# Mutating a minibinder against an FHA domain-containing protein

The target was an FHA domain-containing protein from a candidate division KSB1 bacterium.

Target sequence: MELLLTLKAKLYDGSILTMHAEDTPLTFKTATGKSKIALRNVVSMKNVSHVVTLRENLWANRFEIEIINGGKLIGVPKSPRAIHLCNNGAFYTRGGLQLWEIDWLEVERSHPKNFANC

Starting binder: MKLEELKARLRQVFPPDEYEVKAILLPGVIGKQGNIVDAFLIWVIRRKDGQRNSVPVEASMPFEEIVREIRR

Structure prediction before any mutation:
Amino acid sequence: MELLLTLKAKLYDGSILTMHAEDTPLTFKTATGKSKIALRNVVSMKNVSHVVTLRENLWANRFEIEIINGGKLIGVPKSPRAIHLCNNGAFYTRGGLQLWEIDWLEVERSHPKNFANC
Amino acid sequence: MKLEELKARLRQVFPPDEYEVKAILLPGVIGKQGNIVDAFLIWVIRRKDGQRNSVPVEASMPFEEIVREIRR
């Protein structure tokens, strides 16, 4: 039984998009070091300051990340640069939703009977 | 190069009847050499199917290199 992740995201170009995503493990640099968070454990991510660096191919802002256990942390994404999307390649040529373009996103989890793959 | 000049030049390469070009300026980001630079965040969206390609680049990047980054 596959887990389906549905993202609702506001992007910096003004778009609000709904899309299905793979469970992407995301690494953030936080105040206490690096934290690795699977996308399936994320409730929301929102931009809390404009921190974009091109030096190490960091592509995202500093985010406040809300986790399904109720925890929150502040971090800058380290890897990967994008959330991988299911059957949504028509929307993106660079391997998914780019973290640098996200203003906020929300993640919904479901177990649909009829989805064969992500 | 200024943001409006960038958009105008990109629209010559990515014609508006086939593509939507969006861009914003991000001042004061950390560049590849660790210095403070301006960056452009650029979107090129193909109208026929909505395919998005988007890149951040240093504002000082030569235009032809910006186009290569968009096409990569």

All structures here were computed rather than measured, and each effect on binding was inferred from how the predicted interface was rated.

Round 1. R52→E ranked far worse than the starting design, which remained the reference. On the binder's fourth strand, R52 had formed salt bridges with the target's D13 and E101 and rested against its F91. With glutamate there, the binder could not be placed reliably. Reversing the charge probably turned attraction to those acidic residues into repulsion.

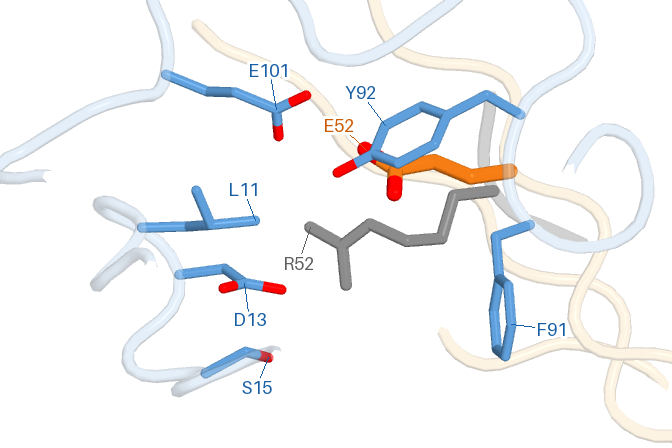
R52→E laid onto the earlier design's pose near the target's D13, F91 and E101, with the old side chain gray, the new one orange and target residues blue. Each close-up shows one of several predicted models, with close polar atoms joined by dashes; a bond that most other predictions lack is treated as absent in the text.

Round 2. K22→Y + A39→L ranked worse, and the pair was dropped. K22, on the binder's first strand, had lain against the target's D13, forming a salt bridge with its side chain and a hydrogen bond with its backbone. A39, on the third strand, had made no consistent contact. The variant's position on the target was uncertain. Tyrosine cannot form a salt bridge, which makes it the likelier culprit, although the mutations were not separated.

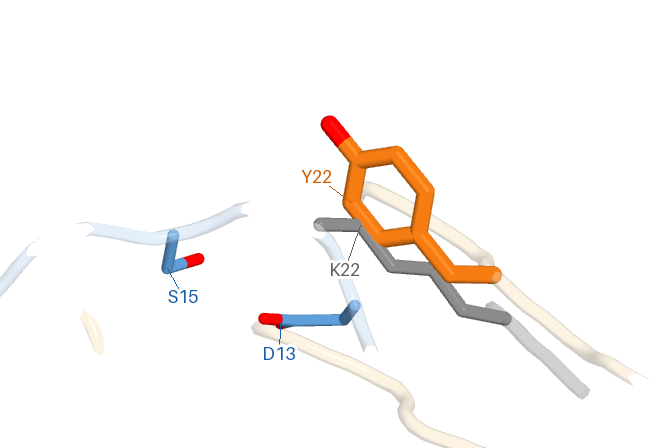
K22→Y beside the target's D13 and S15.

Round 3. With L41→V + S54→H, the design ranked far worse and the reference stood. The binder's L41 and S54, on its third and fourth strands, had both touched the target's W100, and the variant had no dependable binding mode. Valine may have been too short to reach the tryptophan, histidine may have been too bulky to fit beside it, or both.

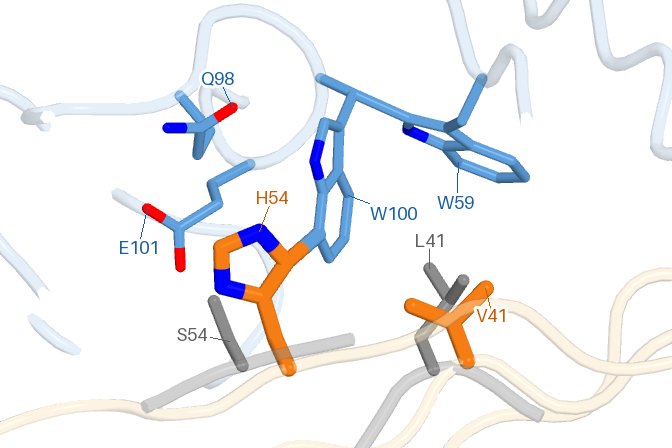
S54→H and L41→V with the target's W59, Q98, W100 and E101.

Round 4. S54→A ranked better and became the new reference. Alanine kept serine's contact with the target's W100 while shedding the hydroxyl, and a small nonpolar group plausibly suits the face of an indole ring better. Contacts also appeared elsewhere: the binder's L26 met the target's W59, its R52 reached L17, and its E69 formed a salt bridge with R94. The benefit may therefore have included a subtle reseating of the binder.

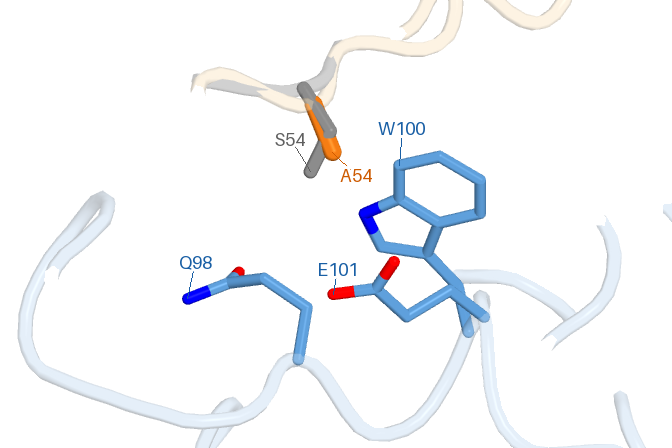
S54→A near the target's Q98, W100 and E101.

Round 5. A39→Y + P56→L also ranked better, and both mutations were carried forward. The binder's A39 had only grazed the target's L54, whereas tyrosine lay against its W59. On the fourth strand, P56 had touched the target's L54 and W100, and leucine now touched W59 and W100. The binder's L26 and L41 lost contact with W59. At the target's R94, the salt bridge from E69 disappeared and a hydrogen bond from the backbone of R72 appeared. Larger side chains may have covered the tryptophans more fully, and leucine generally suits a strand better than proline, but the credit belonged to the pair.

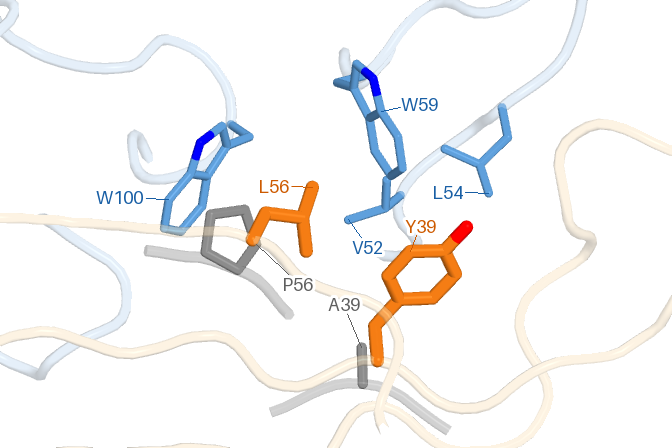
P56→L and A39→Y among the target's V52, L54, W59 and W100.

Round 6. K22→Y + I30→V ranked far worse than the reference and was discarded. The binder's K22 had still been holding the target's D13, while I30, on the second strand, no longer had a regular partner on the target. The prediction gave no trustworthy arrangement for the complex. Since K22→Y had now suffered alongside two different mutations, losing the lysine was the simplest explanation, though a cost from valine could not be excluded.

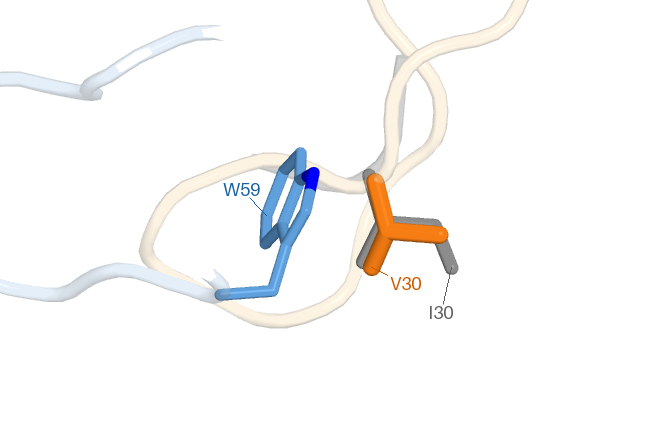
I30→V with the target's W59.

Round 7. K32→E ranked worse, leaving the reference in place. From a binder loop, K32 had leaned on the target's W59, and glutamate found no lasting contact. Lysine's long hydrocarbon stem and positive tip can both interact favorably with an aromatic ring, so the shorter, negative side chain was probably a poorer neighbor.

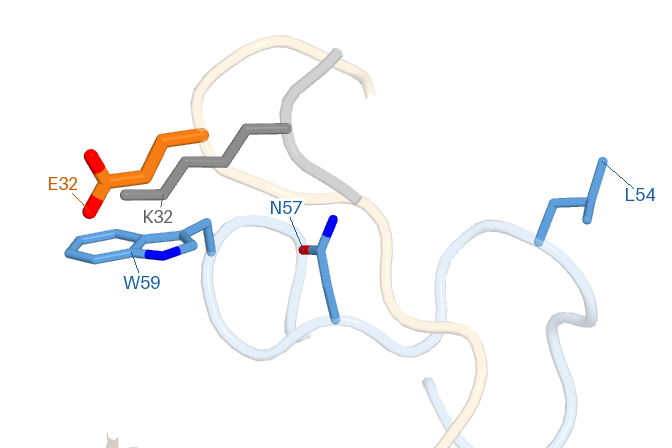
K32→E near the target's L54, N57 and W59.

Round 8. The variant L26→Y + G31→I ranked far worse and was not kept. Neither binder position, on the first and second strands respectively, had engaged the target consistently in the reference. Y26 now touched the target's Y12 and hydrogen-bonded to N61 and the backbone of W100, while I31 paired its backbone with the target's V52 and L54. However, the binder moved. Its K22 lost the hydrogen bond to D13's backbone, W43 came away from W100, and R52 lost its salt bridge with E101. The new contacts apparently came at the expense of more valuable ones.

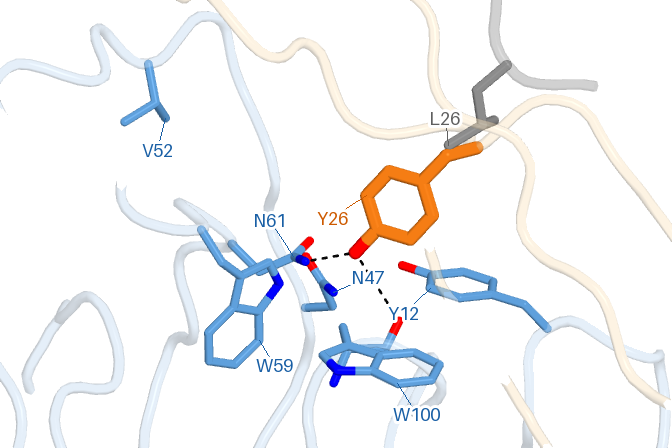
L26→Y with the target's Y12, V52, W59, N61 and W100.

Round 9. K22→G + K32→E ranked far worse, so the reference was unchanged. The binder's lysines had contacted the target's D13 and W59 respectively, and without them its placement was unreliable. K32→E alone had caused a smaller decline in round 7, suggesting that K22→G added harm of its own. Glycine offers no side chain to D13 and can also destabilize a strand.

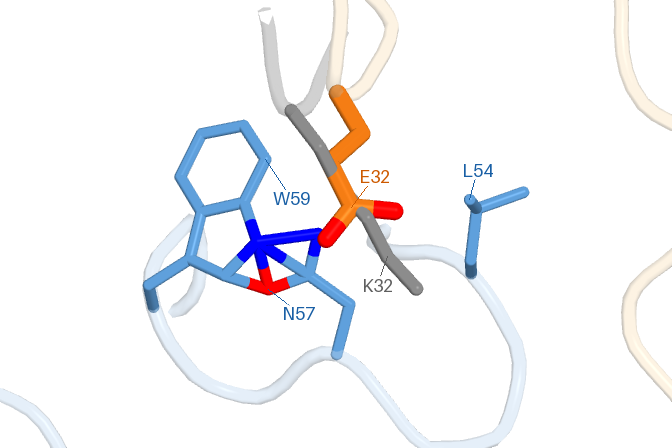
K32→E beside the target's L54, N57 and W59.

Round 10. I24→R + L41→M ranked better, making this variant the reference. On the binder's first strand, I24 had only brushed the target's Y12, while arginine hydrogen-bonded to that residue's backbone. Methionine retained L41's contact with the target's W100 and extended to Y12 as well. Meanwhile, the binder's R52 exchanged a backbone hydrogen bond with the target's Y92 for a packing contact. Arginine supplies hydrogen-bond donors that isoleucine's side chain lacks, and flexible methionine can settle between aromatic rings, so either mutation could have helped.

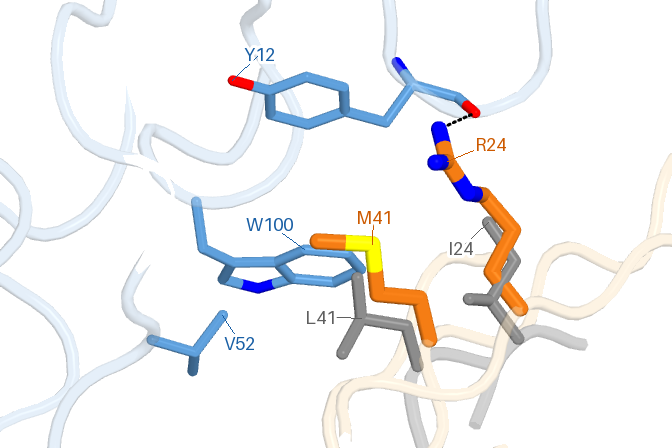
L41→M and I24→R with the target's Y12, V52 and W100.

Round 11. L56→S ranked worse, and leucine stayed. In the reference, the binder's L56 had nestled against the target's L58 and W100. Serine touched only W100, and the binder shifted on the target. A small polar side chain probably could not fill this hydrophobic spot, which suggested that leucine helped hold the binder in position.

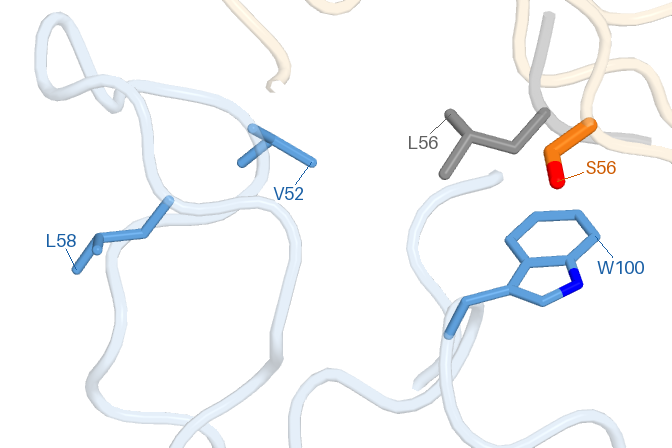
L56→S near the target's V52, L58 and W100.

Round 12. For W43→Q + Q51→E, the design ranked far worse, and neither mutation was retained. W43, on the binder's third strand, had contacted the target's Y12, D13 and W100 and hydrogen-bonded to E101. Q51, on the fourth, had rested on the target's T93. No convincing docked structure emerged for the variant. Glutamine can donate a hydrogen bond but cannot replace tryptophan's broad surface, a likely source of the damage. The added negative charge at position 51 may also have mattered.

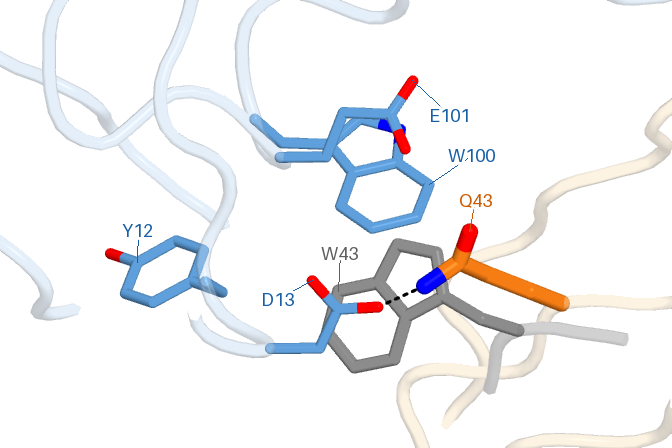
W43→Q among the target's Y12, D13, W100 and E101.

Round 13. L26→A + V67→I ranked about level with the reference, which was kept. The binder's L26 had touched the target's V52, while alanine made only a glancing contact with W59. Position 67, in the binder's second helix, did not engage the target with either residue. Unless the mutations offset each other, leucine's contact with V52 contributed little.

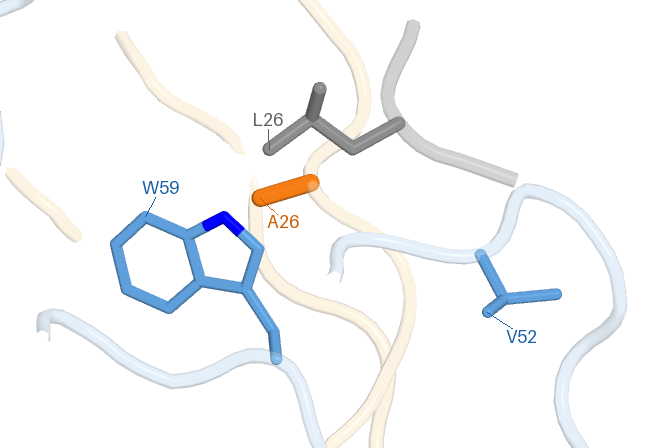
L26→A with the target's V52 and W59.

Round 14. K22→R + Q51→V left the ranking essentially unchanged and was not adopted. Like the binder's K22, arginine lay against the target's D13, formed a salt bridge with it and hydrogen-bonded to S15, although the bond to D13's backbone was lost. Valine gave up Q51's contact with the target's T93 and only skimmed A90 and Y92. The binder's R52 gained a hydrogen bond to S15. Set beside the tyrosine and glycine variants, this suggested that a long, positive side chain was what mattered at position 22.

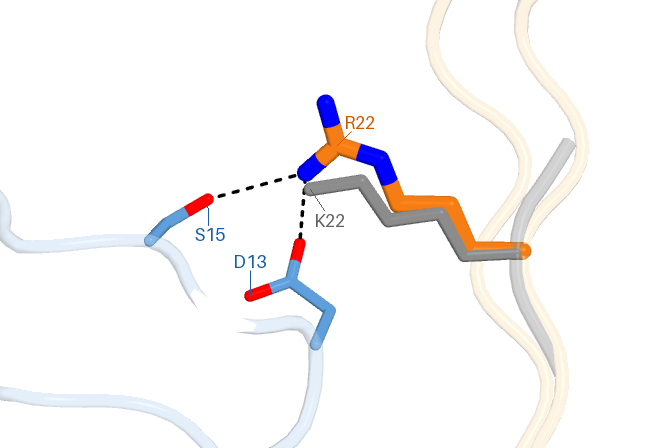
K22→R beside the target's D13 and S15.

Round 15. Q51→V on its own ranked about the same, so the reference kept glutamine. This time the binder's valine sat against the target's T93, just as Q51 had. That contact apparently did not need an amide. The result also made it less likely that round 14 had concealed a large gain and loss cancelling out.

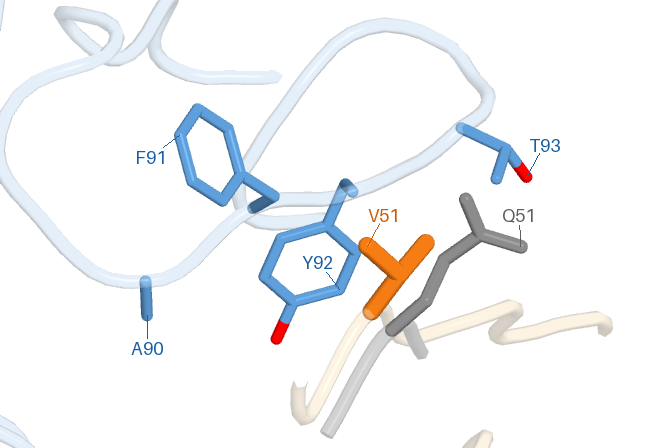
Q51→V near the target's A90, F91, Y92 and T93.

Round 16. K48→S ranked much like the reference and was set aside. Neither lysine nor serine in this binder loop made persistent contact with the target. Elsewhere, the binder's V29 met the target's L58 and its I30 met R55, without evident benefit. Unlike K22, this lysine seemed dispensable, presumably because it had no partner across the interface.

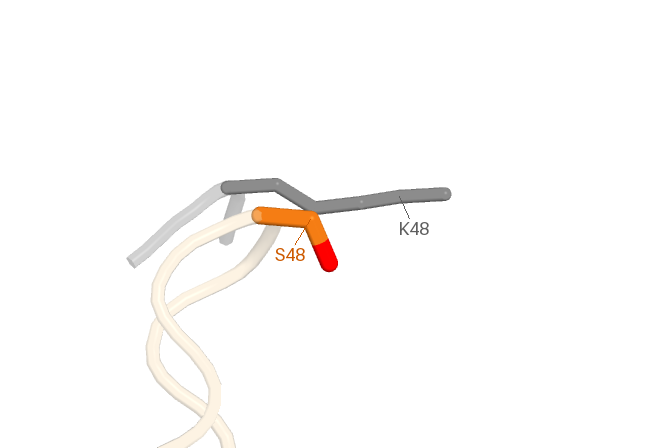
K48→S, with no target residue close enough to be drawn.

Round 17. K32→P + L56→P ranked far worse, and the reference held. The binder's K32, which by now lay against the target's E56, gave way to a proline touching L54. At binder position 56, the restored proline contacted the target's W59 and W100 in place of L58 and W100. As with serine in round 11, losing leucine meant losing L58. Proline also restricts the backbone and lacks an amide hydrogen, so either substitution might have distorted the binder locally.

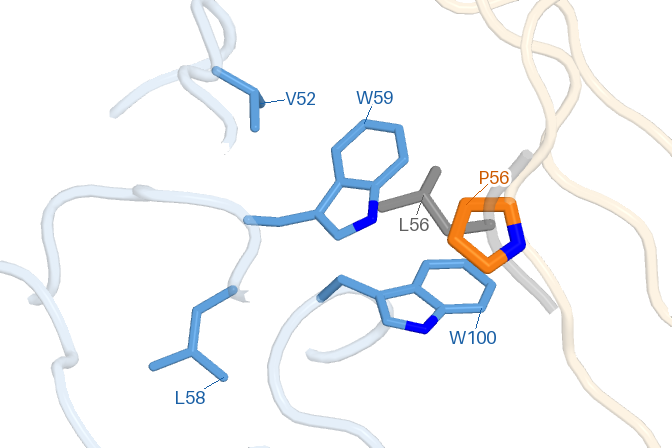
L56→P among the target's V52, L58, W59 and W100.

Round 18. I70→V ranked neither clearly better nor worse, and isoleucine was retained. In the binder's second helix, I70 had just skirted the target's R94, while valine made no regular contact. Removing a methyl group from such a peripheral position appeared to matter little.

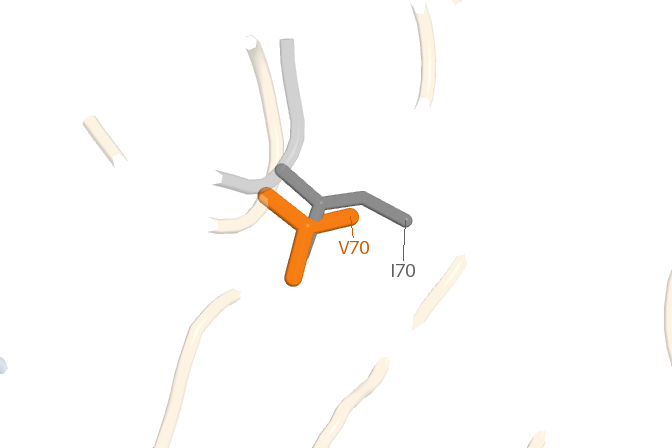
I70→V, with no target residue near enough to be shown.

The best design overall was the reference from round 10, carrying I24→R + A39→Y + L41→M + S54→A + P56→L. It ranked far better than the starting design, and its interface was predicted with confidence.

Final binder: MKLEELKARLRQVFPPDEYEVKARLLPGVIGKQGNIVDYFMIWVIRRKDGQRNAVLVEASMPFEEIVREIRR

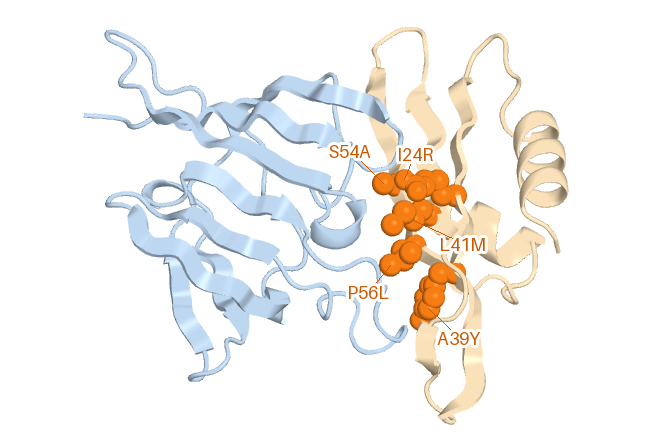
The whole final complex, with the target pale blue, the binder pale orange and side chains that differ from the start as orange spheres.

The predictions favored a binder that met the target's acidic D13 with positive charge, from arginine at position 52 and lysine or arginine at 22. R52 also lay against the target's L17, F91 and Y92. Beside that charged site, they favored a largely nonpolar cover over the target's Y12 and W100: tryptophan at binder position 43, which also hydrogen-bonded to E101, methionine at 41, a small alanine at 54, and leucine at 56 reaching to L58. R24 added a hydrogen bond to Y12's backbone, though its benefit was seen only together with M41. Y39 likewise arrived in a pair and had no consistent contact in the final model.

The computed rankings argued against glutamate at binder positions 52 or 32 and serine at 56. With less certainty, because the mutations came in pairs, they also disfavored removing the charge at 22, replacing W43, crowding position 54, putting prolines at 32 and 56, and adding bulk at 26 and 31. Positions 48, 51, 67 and 70 tolerated modest substitutions, as did 26 when made smaller. Overall, the predictions favored keeping the contacts around the target's D13 and W100 intact, and new contacts elsewhere did not make up for disturbing them.